The target is a YetF domain-containing protein from Bacillota.

Target sequence: MNIPTSTFTYLPSEIISDGKIVKKNLIELNLTEKWVHDELKKHGIQTMQEVFYAEIQKDGSLFINK

Starting antibody Fv, numbered sequentially along each chain: VH: EVQLVESGGGLIQPGGSLRLSCAASGLDLDDNYMHWVRQAPGKGLEWVSVLDGDGETYYADSVKGRFTISRNNSKNTLYLQMNSLRAEDTAIYYCAREFDFRLDSWGQGTLVTVSS VL: DIQMTQSPSSVSASVGDRVTITCRASQGIKKFLAWYQQKPGKAPQLLIYAASNLESGVPPRFSGSGSGTDFTLTITSLQPEDFASYYCQQEYDSDDLTFGGGTKVEIK

Predicted complex (target, then binder):
Amino acid sequence: MNIPTSTFTYLPSEIISDGKIVKKNLIELNLTEKWVHDELKKHGIQTMQEVFYAEIQKDGSLFINK
Amino acid sequence: EVQLVESGGGLIQPGGSLRLSCAASGLDLDDNYMHWVRQAPGKGLEWVSVLDGDGETYYADSVKGRFTISRNNSKNTLYLQMNSLRAEDTAIYYCAREFDFRLDSWGQGTLVTVSS
Amino acid sequence: DIQMTQSPSSVSASVGDRVTITCRASQGIKKFLAWYQQKPGKAPQLLIYAASNLESGVPPRFSGSGSGTDFTLTITSLQPEDFASYYCQQEYDSDDLTFGGGTKVEIK
């Protein structure tokens, strides 16, 4: 799934806060919980609770801070 | 404390329909993946269906097109509508909560027997 | 779907024995594997998640290991309450979970 760059180039969007998905931001970005779970698994994240913070970068990639 | 209580099982003839309920307490259904898992008498566990936090549904091939998972958030209750039942659907049906990539809470199960 | 092959299908053991159960995935699942214990007439209970993490309240005689396709559950000193059936389950594909066929641990 690709995020349109023209709209979000300057605003990273928080996706996970303290191990919990920020559903409002997912909806605004037209992303799903399934996509988030799949991206976490690709990054080798074994539990949601180990994620302190995650955000969508302006290039559409997921930044994860454990 | 999370508690899950299934109900609605019983004896039904092939081709019939039943709706199972899973009353939940100690969790919000829309914050969790909710699963149905079944176990035929003397057999192992078989995954049946999931309803995810986005409201998307997925099914095992063996039940696809016949079973429908759903929820009522105001009653905090998960459902499994089972249509066109077959003898091989005979099983104890469990609801289970997926928390953080694992099925950490299970109900006690409800028995469905499909027999002539 | 991801098939889980569990062995042995049963084992006879005595109190105090070390019991090892294995589980193999048909494709790589990293560490997204859980183990469940089921006593007769009861619902399954989670023992281990993420291949090696003990669920709260699980005695330390249980341990899990493995990554990729090959996984092991070990009970280091079998107790009377451990005679049960055990199942592995992959969580790599949350939309199509699959369980191993089960291992029944019986008293010798």

All structures and effects on binding described here are computational predictions rather than measurements.

The first round makes VL S94T, which is predicted to impair binding. In the starting design, VL Ser94 of CDR-L3 hydrogen-bonds to target Lys41. Threonine keeps the hydroxyl and adds a methyl group, but the variant has no reliable pose, so the cause is unclear.

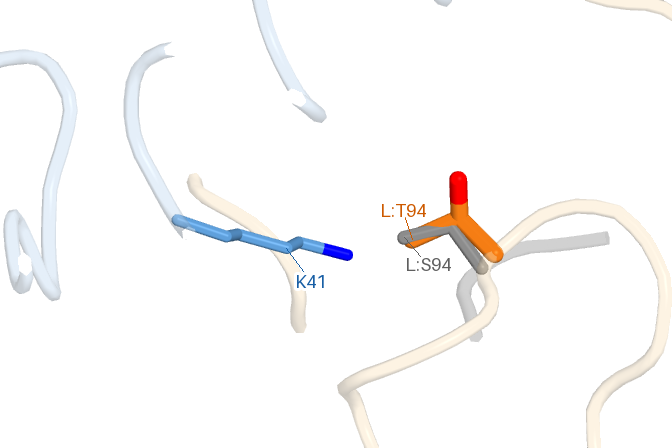
VL S94T beside target Lys41, with the old side chain gray, the new one orange and target residues blue. Dashes in these pictures mark polar contacts in a single prediction; a bond that most other predictions lack is treated as absent in the text.

Next, VH F101M is predicted to be severely damaging. VH Phe101 in CDR-H3 rests against target His37, Lys41, Gln46, Thr47 and Met48. The variant cannot be placed with confidence; in this setting, flexible methionine may anchor the loop less well than a rigid ring.

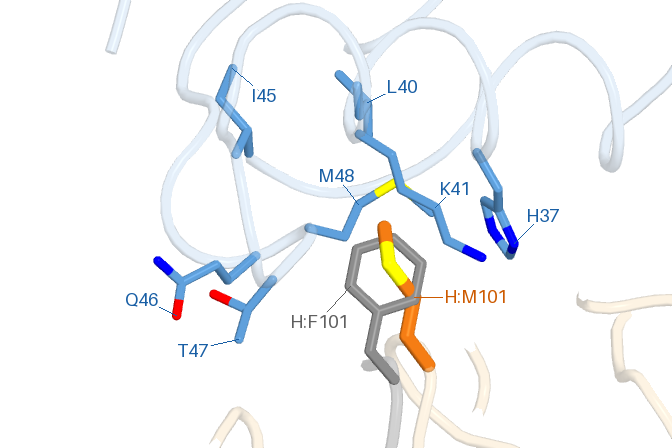
VH F101M among target His37, Leu40, Lys41 and Ile45 to Met48.

VL K30D underperforms in silico. VL Lys30 in CDR-L1 donates hydrogen bonds to the backbone of target Lys41 and Lys42. No dependable pose emerges, but aspartate is shorter and cannot donate such bonds, which could explain the decline.

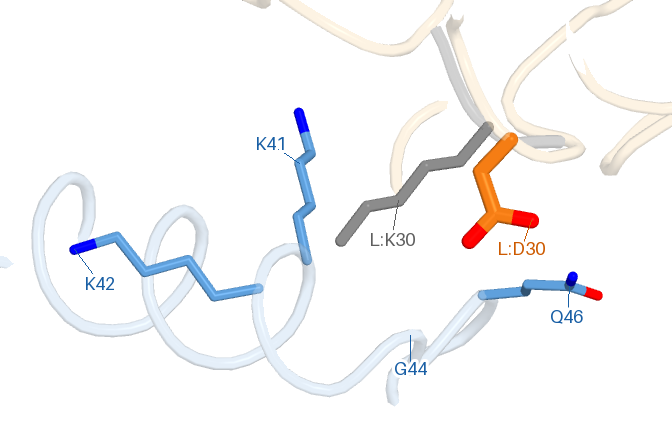
VL K30D near target Lys41, Lys42, Gly44 and Gln46.

With VL E91D, predicted binding is essentially unchanged, and the starting design remains the incumbent. This CDR-L3 position bonds to target Lys41 through its own backbone both before and after, which probably makes side-chain length unimportant. Elsewhere, VH Tyr33 gains a hydrogen bond to target Glu33, while VH Asp31 loses its salt bridge to target Lys23.

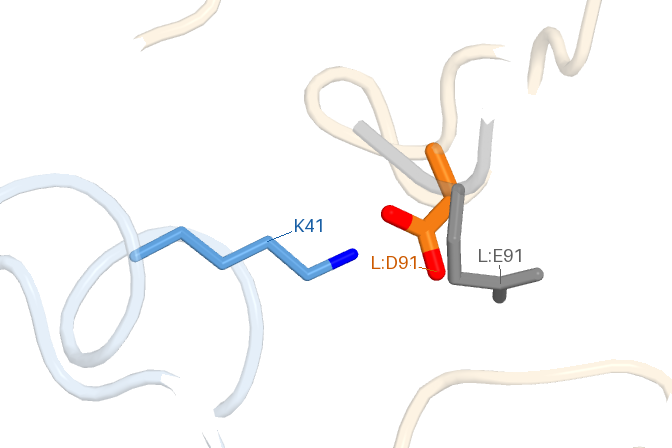
VL E91D with target Lys41.

The pairing of VH Y33S and VL F32Q is predicted to be damaging. VH Tyr33 in CDR-H1 packs against and hydrogen-bonds to target His37, while VL Phe32 in CDR-L1 covers target Lys41, Ile45 and Gln46. Two rings give way to smaller polar groups, and the pose becomes uncertain. Either loss could be responsible.

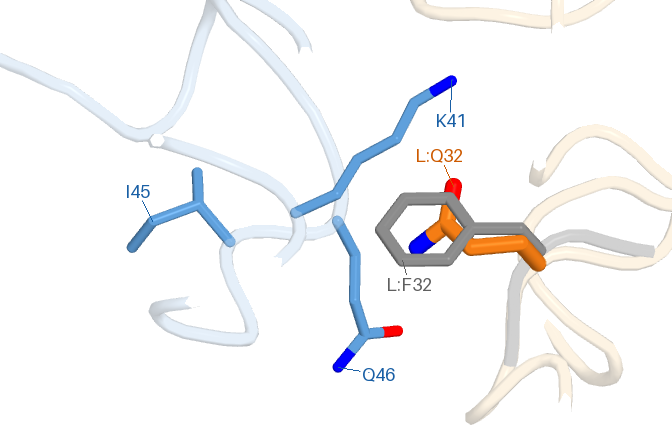
VL F32Q laid onto the earlier pose, with target Lys41, Ile45 and Gln46.

At the same positions, VH Y33I with VL F32R is predicted to impair binding sharply. Isoleucine cannot supply the hydrogen bond to target His37, and arginine would bring positive charge near target Lys41. Both explanations are tentative, since the variant has no convincing placement.

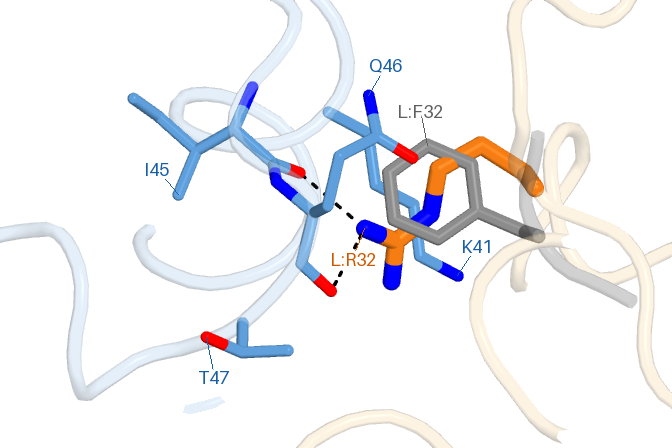
VL F32R near target Lys41, Ile45, Gln46 and Thr47.

VH D31G together with VL F32L underperforms badly in silico, with no trustworthy pose. Glycine removes the CDR-H1 carboxylate that pairs with target Lys23, and leucine stays hydrophobic but lacks the flat face of VL Phe32. Their effects cannot be separated.

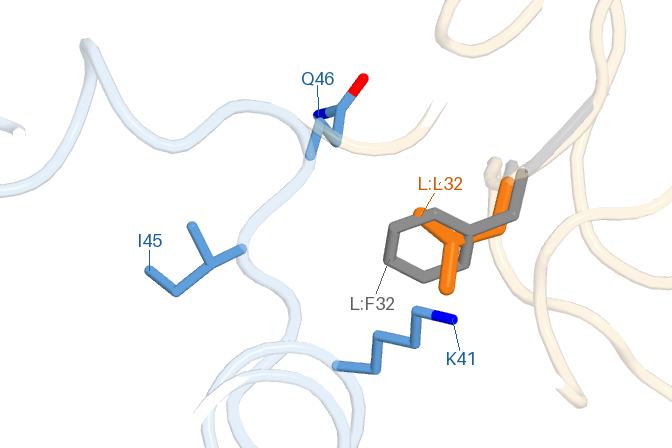
VL F32L with target Lys41, Ile45 and Gln46.

VL A50L, in CDR-L2, is predicted to be tolerated, without a gain. The alanine only grazes target Gln46, whereas the leucine lies against target Thr32 in a different binding pose. This says little about room for leucine in the original pose, and the incumbent stays.

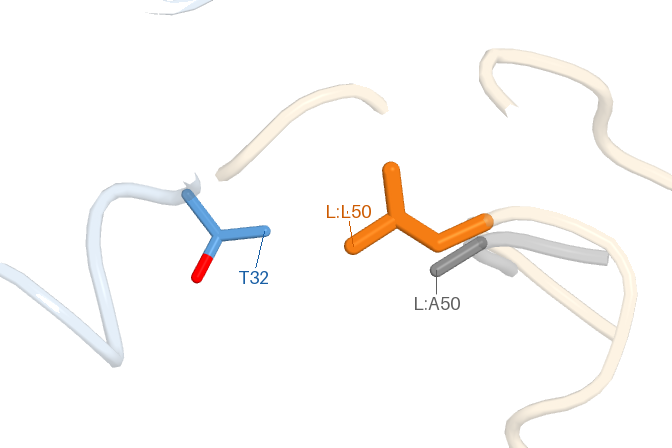
VL A50L and target Thr32, with the old binder laid onto the new pose.

For VH F101L, the prediction is a large loss of binding. As with methionine, the pose is unresolved. Hydrophobicity alone seems unable to replace the ring's contacts with target His37, Lys41 and Gln46 to Met48 when the rest of the binder is unchanged.

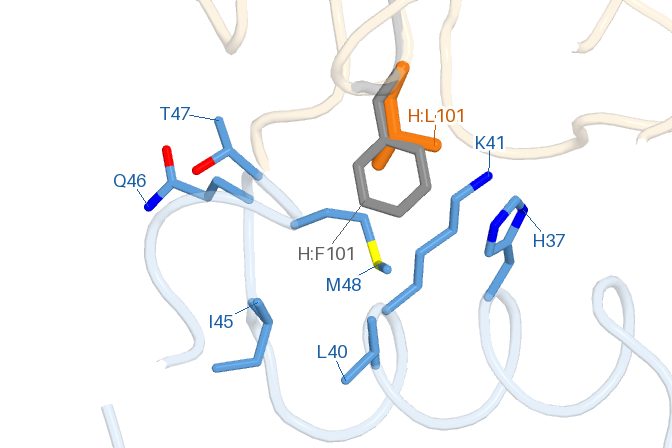
VH F101L laid onto the earlier pose, among target His37, Leu40, Lys41 and Ile45 to Met48.

Combining VH D31E with VL S94T is predicted to be damaging. Both changes are conservative, lengthening the acid that meets target Lys23 and branching the side chain that meets target Lys41, yet no firm pose results. The threonine underperforms by itself, so the glutamate's effect is unknown.

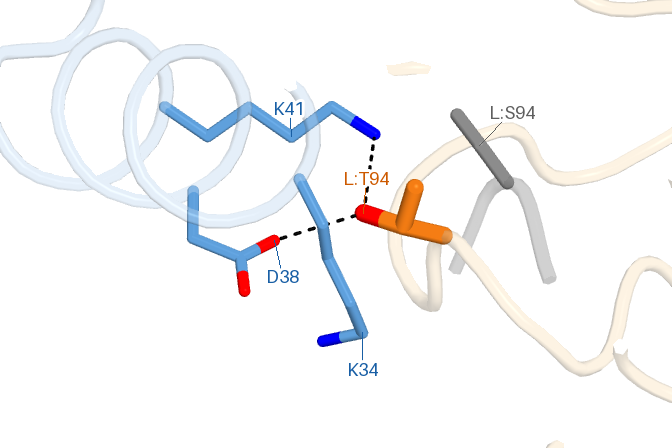
VL S94T near target Lys34, Asp38 and Lys41.

The next round joins VL K30D and VL E91D, and the pair underperforms in silico without settling into a clear pose. Given the single changes, the likelier cause is the loss of VL Lys30 and its bonds to the target backbone.

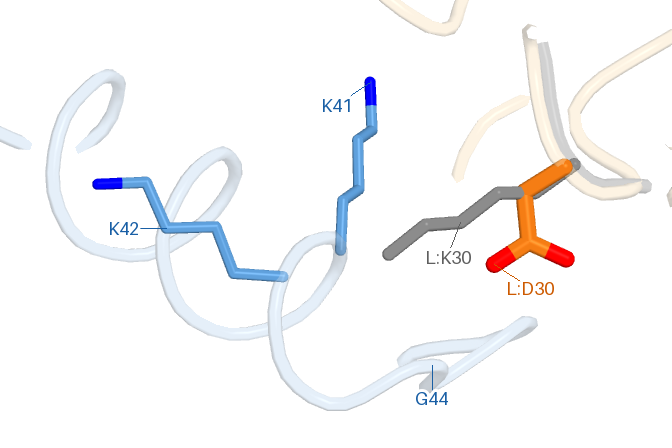
VL K30D near target Lys41, Lys42 and Gly44.

VH D52W with VH F101M is predicted to improve binding greatly and becomes the incumbent. VH Asp52 in CDR-H2 has no consistent target contact, whereas tryptophan spreads over target Glu33, Lys34 and His37 on a helix. VH Met101 keeps the phenylalanine's partners and adds target Leu40, and VH Tyr33 gains a hydrogen bond to target Glu33.

Because methionine alone is predicted to be severely damaging, the tryptophan makes the difference, plausibly by supplying a broad second anchor and removing an acid near target Glu33. Whether methionine beats phenylalanine alongside it is untested.

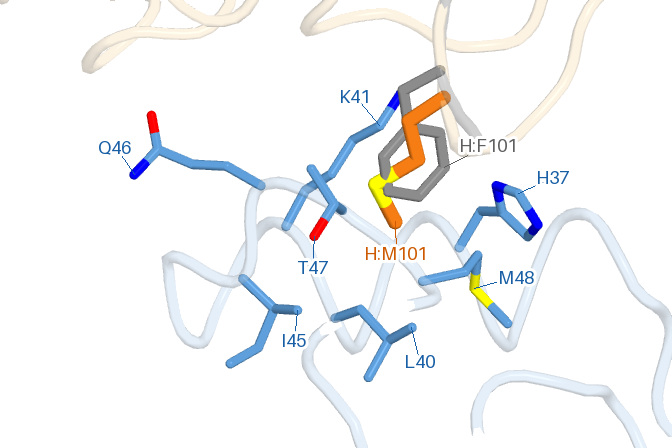
VH F101M among target His37, Leu40, Lys41 and Ile45 to Met48.

On this background, VH Y58Q outperforms in silico and is carried forward. Both residues at this CDR-H2 position lie against target Lys34, so a ring appears unnecessary. VL Lys31 regains a contact with target Gln46, but VH Met101 loses touch with target His37, Leu40 and Gln46. These shifts do not readily explain the gain.

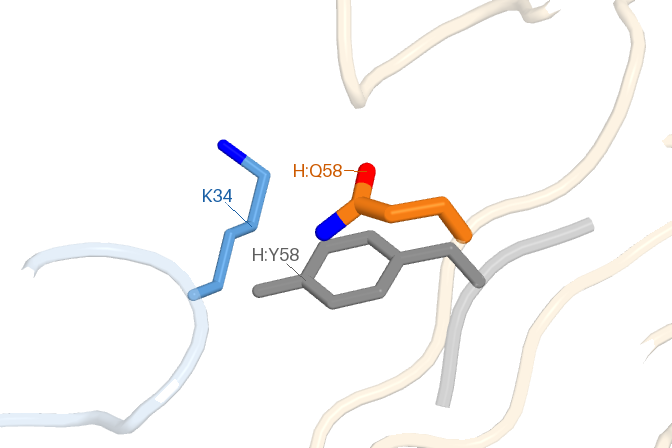
VH Y58Q against target Lys34.

Adding VH L29D and VL S94T is predicted to be advantageous, and both enter the incumbent. VH position 29 in CDR-H1 has no stable target contact either way, though nearby VH Asp31 gains a hydrogen bond to the backbone of target Ile21. VL Ser94 by now packs against target Lys34 and bonds to target Asp38 and Lys41; threonine instead bonds to Lys34 and Asp38 and packs against Lys41.

Neither change can take sole credit. The threonine's earlier showing suggests either that its effect depends on its surroundings or that the aspartate outweighs it.

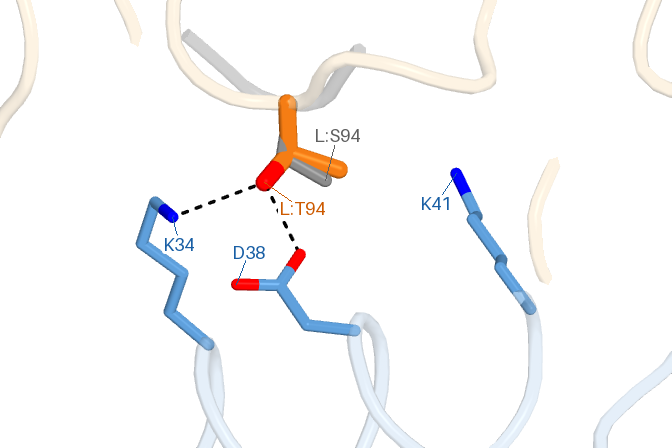
VL S94T with target Lys34, Asp38 and Lys41.

VH Y33K plus VH W52Y is predicted to be highly damaging. Lysine still touches target His37 but loses the tyrosine's hydrogen bonds to target Glu33 and His37. The smaller ring at VH position 52 covers target Glu33 and Lys34 but no longer reaches His37, and VH Asp31 lets go of target Ile21 and Lys23. The two original aromatics probably hold this helix together, though their shares are unknown.

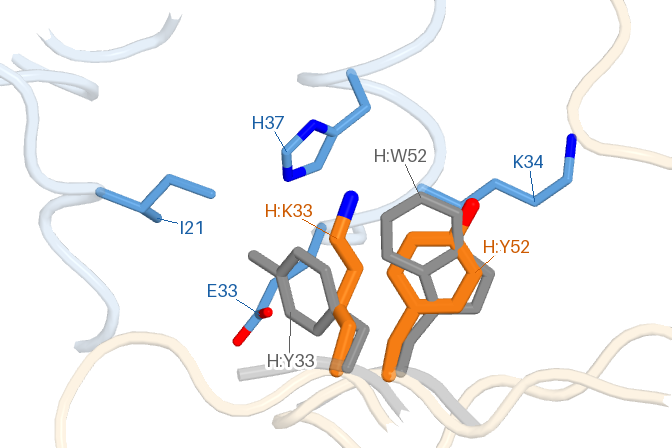
VH W52Y and VH Y33K near target Ile21, Glu33, Lys34 and His37.

VL F32N with VL N53R is predicted to be neutral, and neither is kept. VL Phe32 packs against target Lys41, Gly44 and Ile45, while asparagine only brushes Lys41 and Ile45. In CDR-L2, arginine preserves the hydrogen bond from VL Asn53 to target Gln46, packs against that residue and adds a salt bridge to target Glu50. A gain may be offsetting a loss, or the ring may matter less in this background.

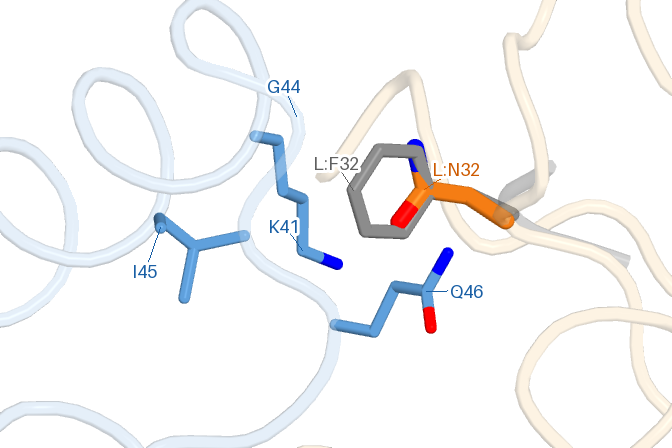
VL F32N near target Lys41, Gly44, Ile45 and Gln46.

VH D30E and VL T94N are predicted to be tolerated but bring no advantage. The longer CDR-H1 acid reaches target Lys20, where the aspartate has no lasting contact. Asparagine keeps the threonine's three target partners, now bonding to Asp38 and Lys41 and packing against Lys34 and Lys41. VH Met101 loses contact with target Leu40, and the incumbent stands.

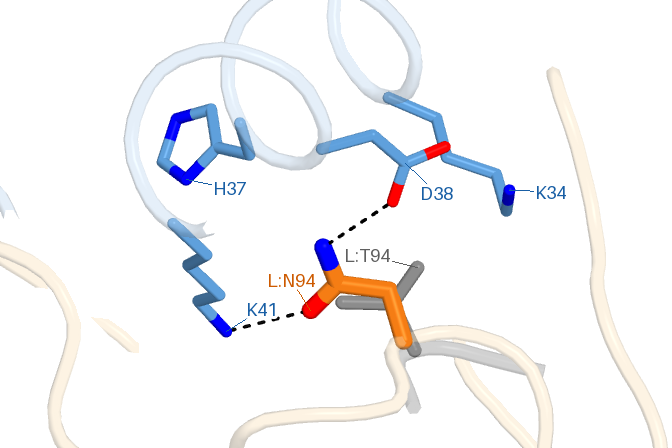
VL T94N with target Lys34, His37, Asp38 and Lys41.

The best design overall carries VH L29D, D52W, Y58Q and F101M with VL S94T. It has a confidently modelled interface and far outperforms the starting design in silico.

Final sequence: VH: EVQLVESGGGLIQPGGSLRLSCAASGLDDDDNYMHWVRQAPGKGLEWVSVLWGDGETQYADSVKGRFTISRNNSKNTLYLQMNSLRAEDTAIYYCAREFDMRLDSWGQGTLVTVSS VL: DIQMTQSPSSVSASVGDRVTITCRASQGIKKFLAWYQQKPGKAPQLLIYAASNLESGVPPRFSGSGSGTDFTLTITSLQPEDFASYYCQQEYDTDDLTFGGGTKVEIK

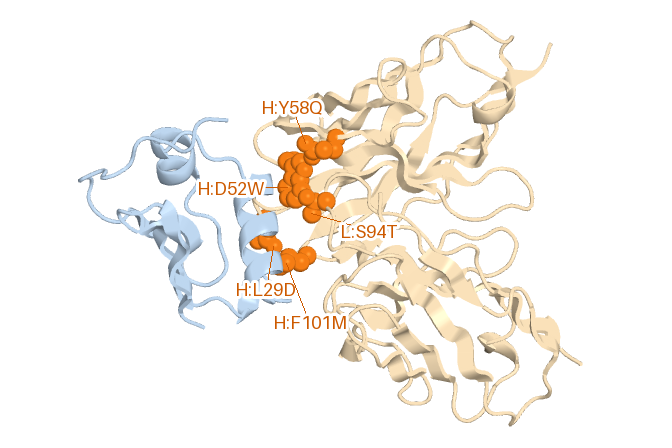
The final complex, with the target pale blue, the binder pale orange and side chains that differ from the start as orange spheres.

For this target, the predictions favor broad aromatic cover of its helix at Glu33, Lys34 and His37, supplied by VH Trp52 and the hydrogen-bonding VH Tyr33. The target patch from Leu40 and Lys41 to Met48 takes a large hydrophobic residue at VH position 101, with methionine succeeding only in designs that also have a ring as large as tryptophan at VH position 52. Beside it, VH Asp100 bonds to the backbone of target Met48 and Gln49, and VL Phe32 covers target Lys41 and Ile45.

Around that core, the predictions favor a donor such as VL Lys30 for the target backbone at Lys42, glutamine over tyrosine at VH position 58, and a small polar residue at VL position 94 for target Lys34, Asp38 and Lys41. The acids VH Asp31 and VL Asp95 pair with target Lys23 and Lys34, respectively. They argue against an acid at VL position 30, replacing VH Phe101 with methionine or leucine on its own, and giving up VH Tyr33 together with a second interface aromatic.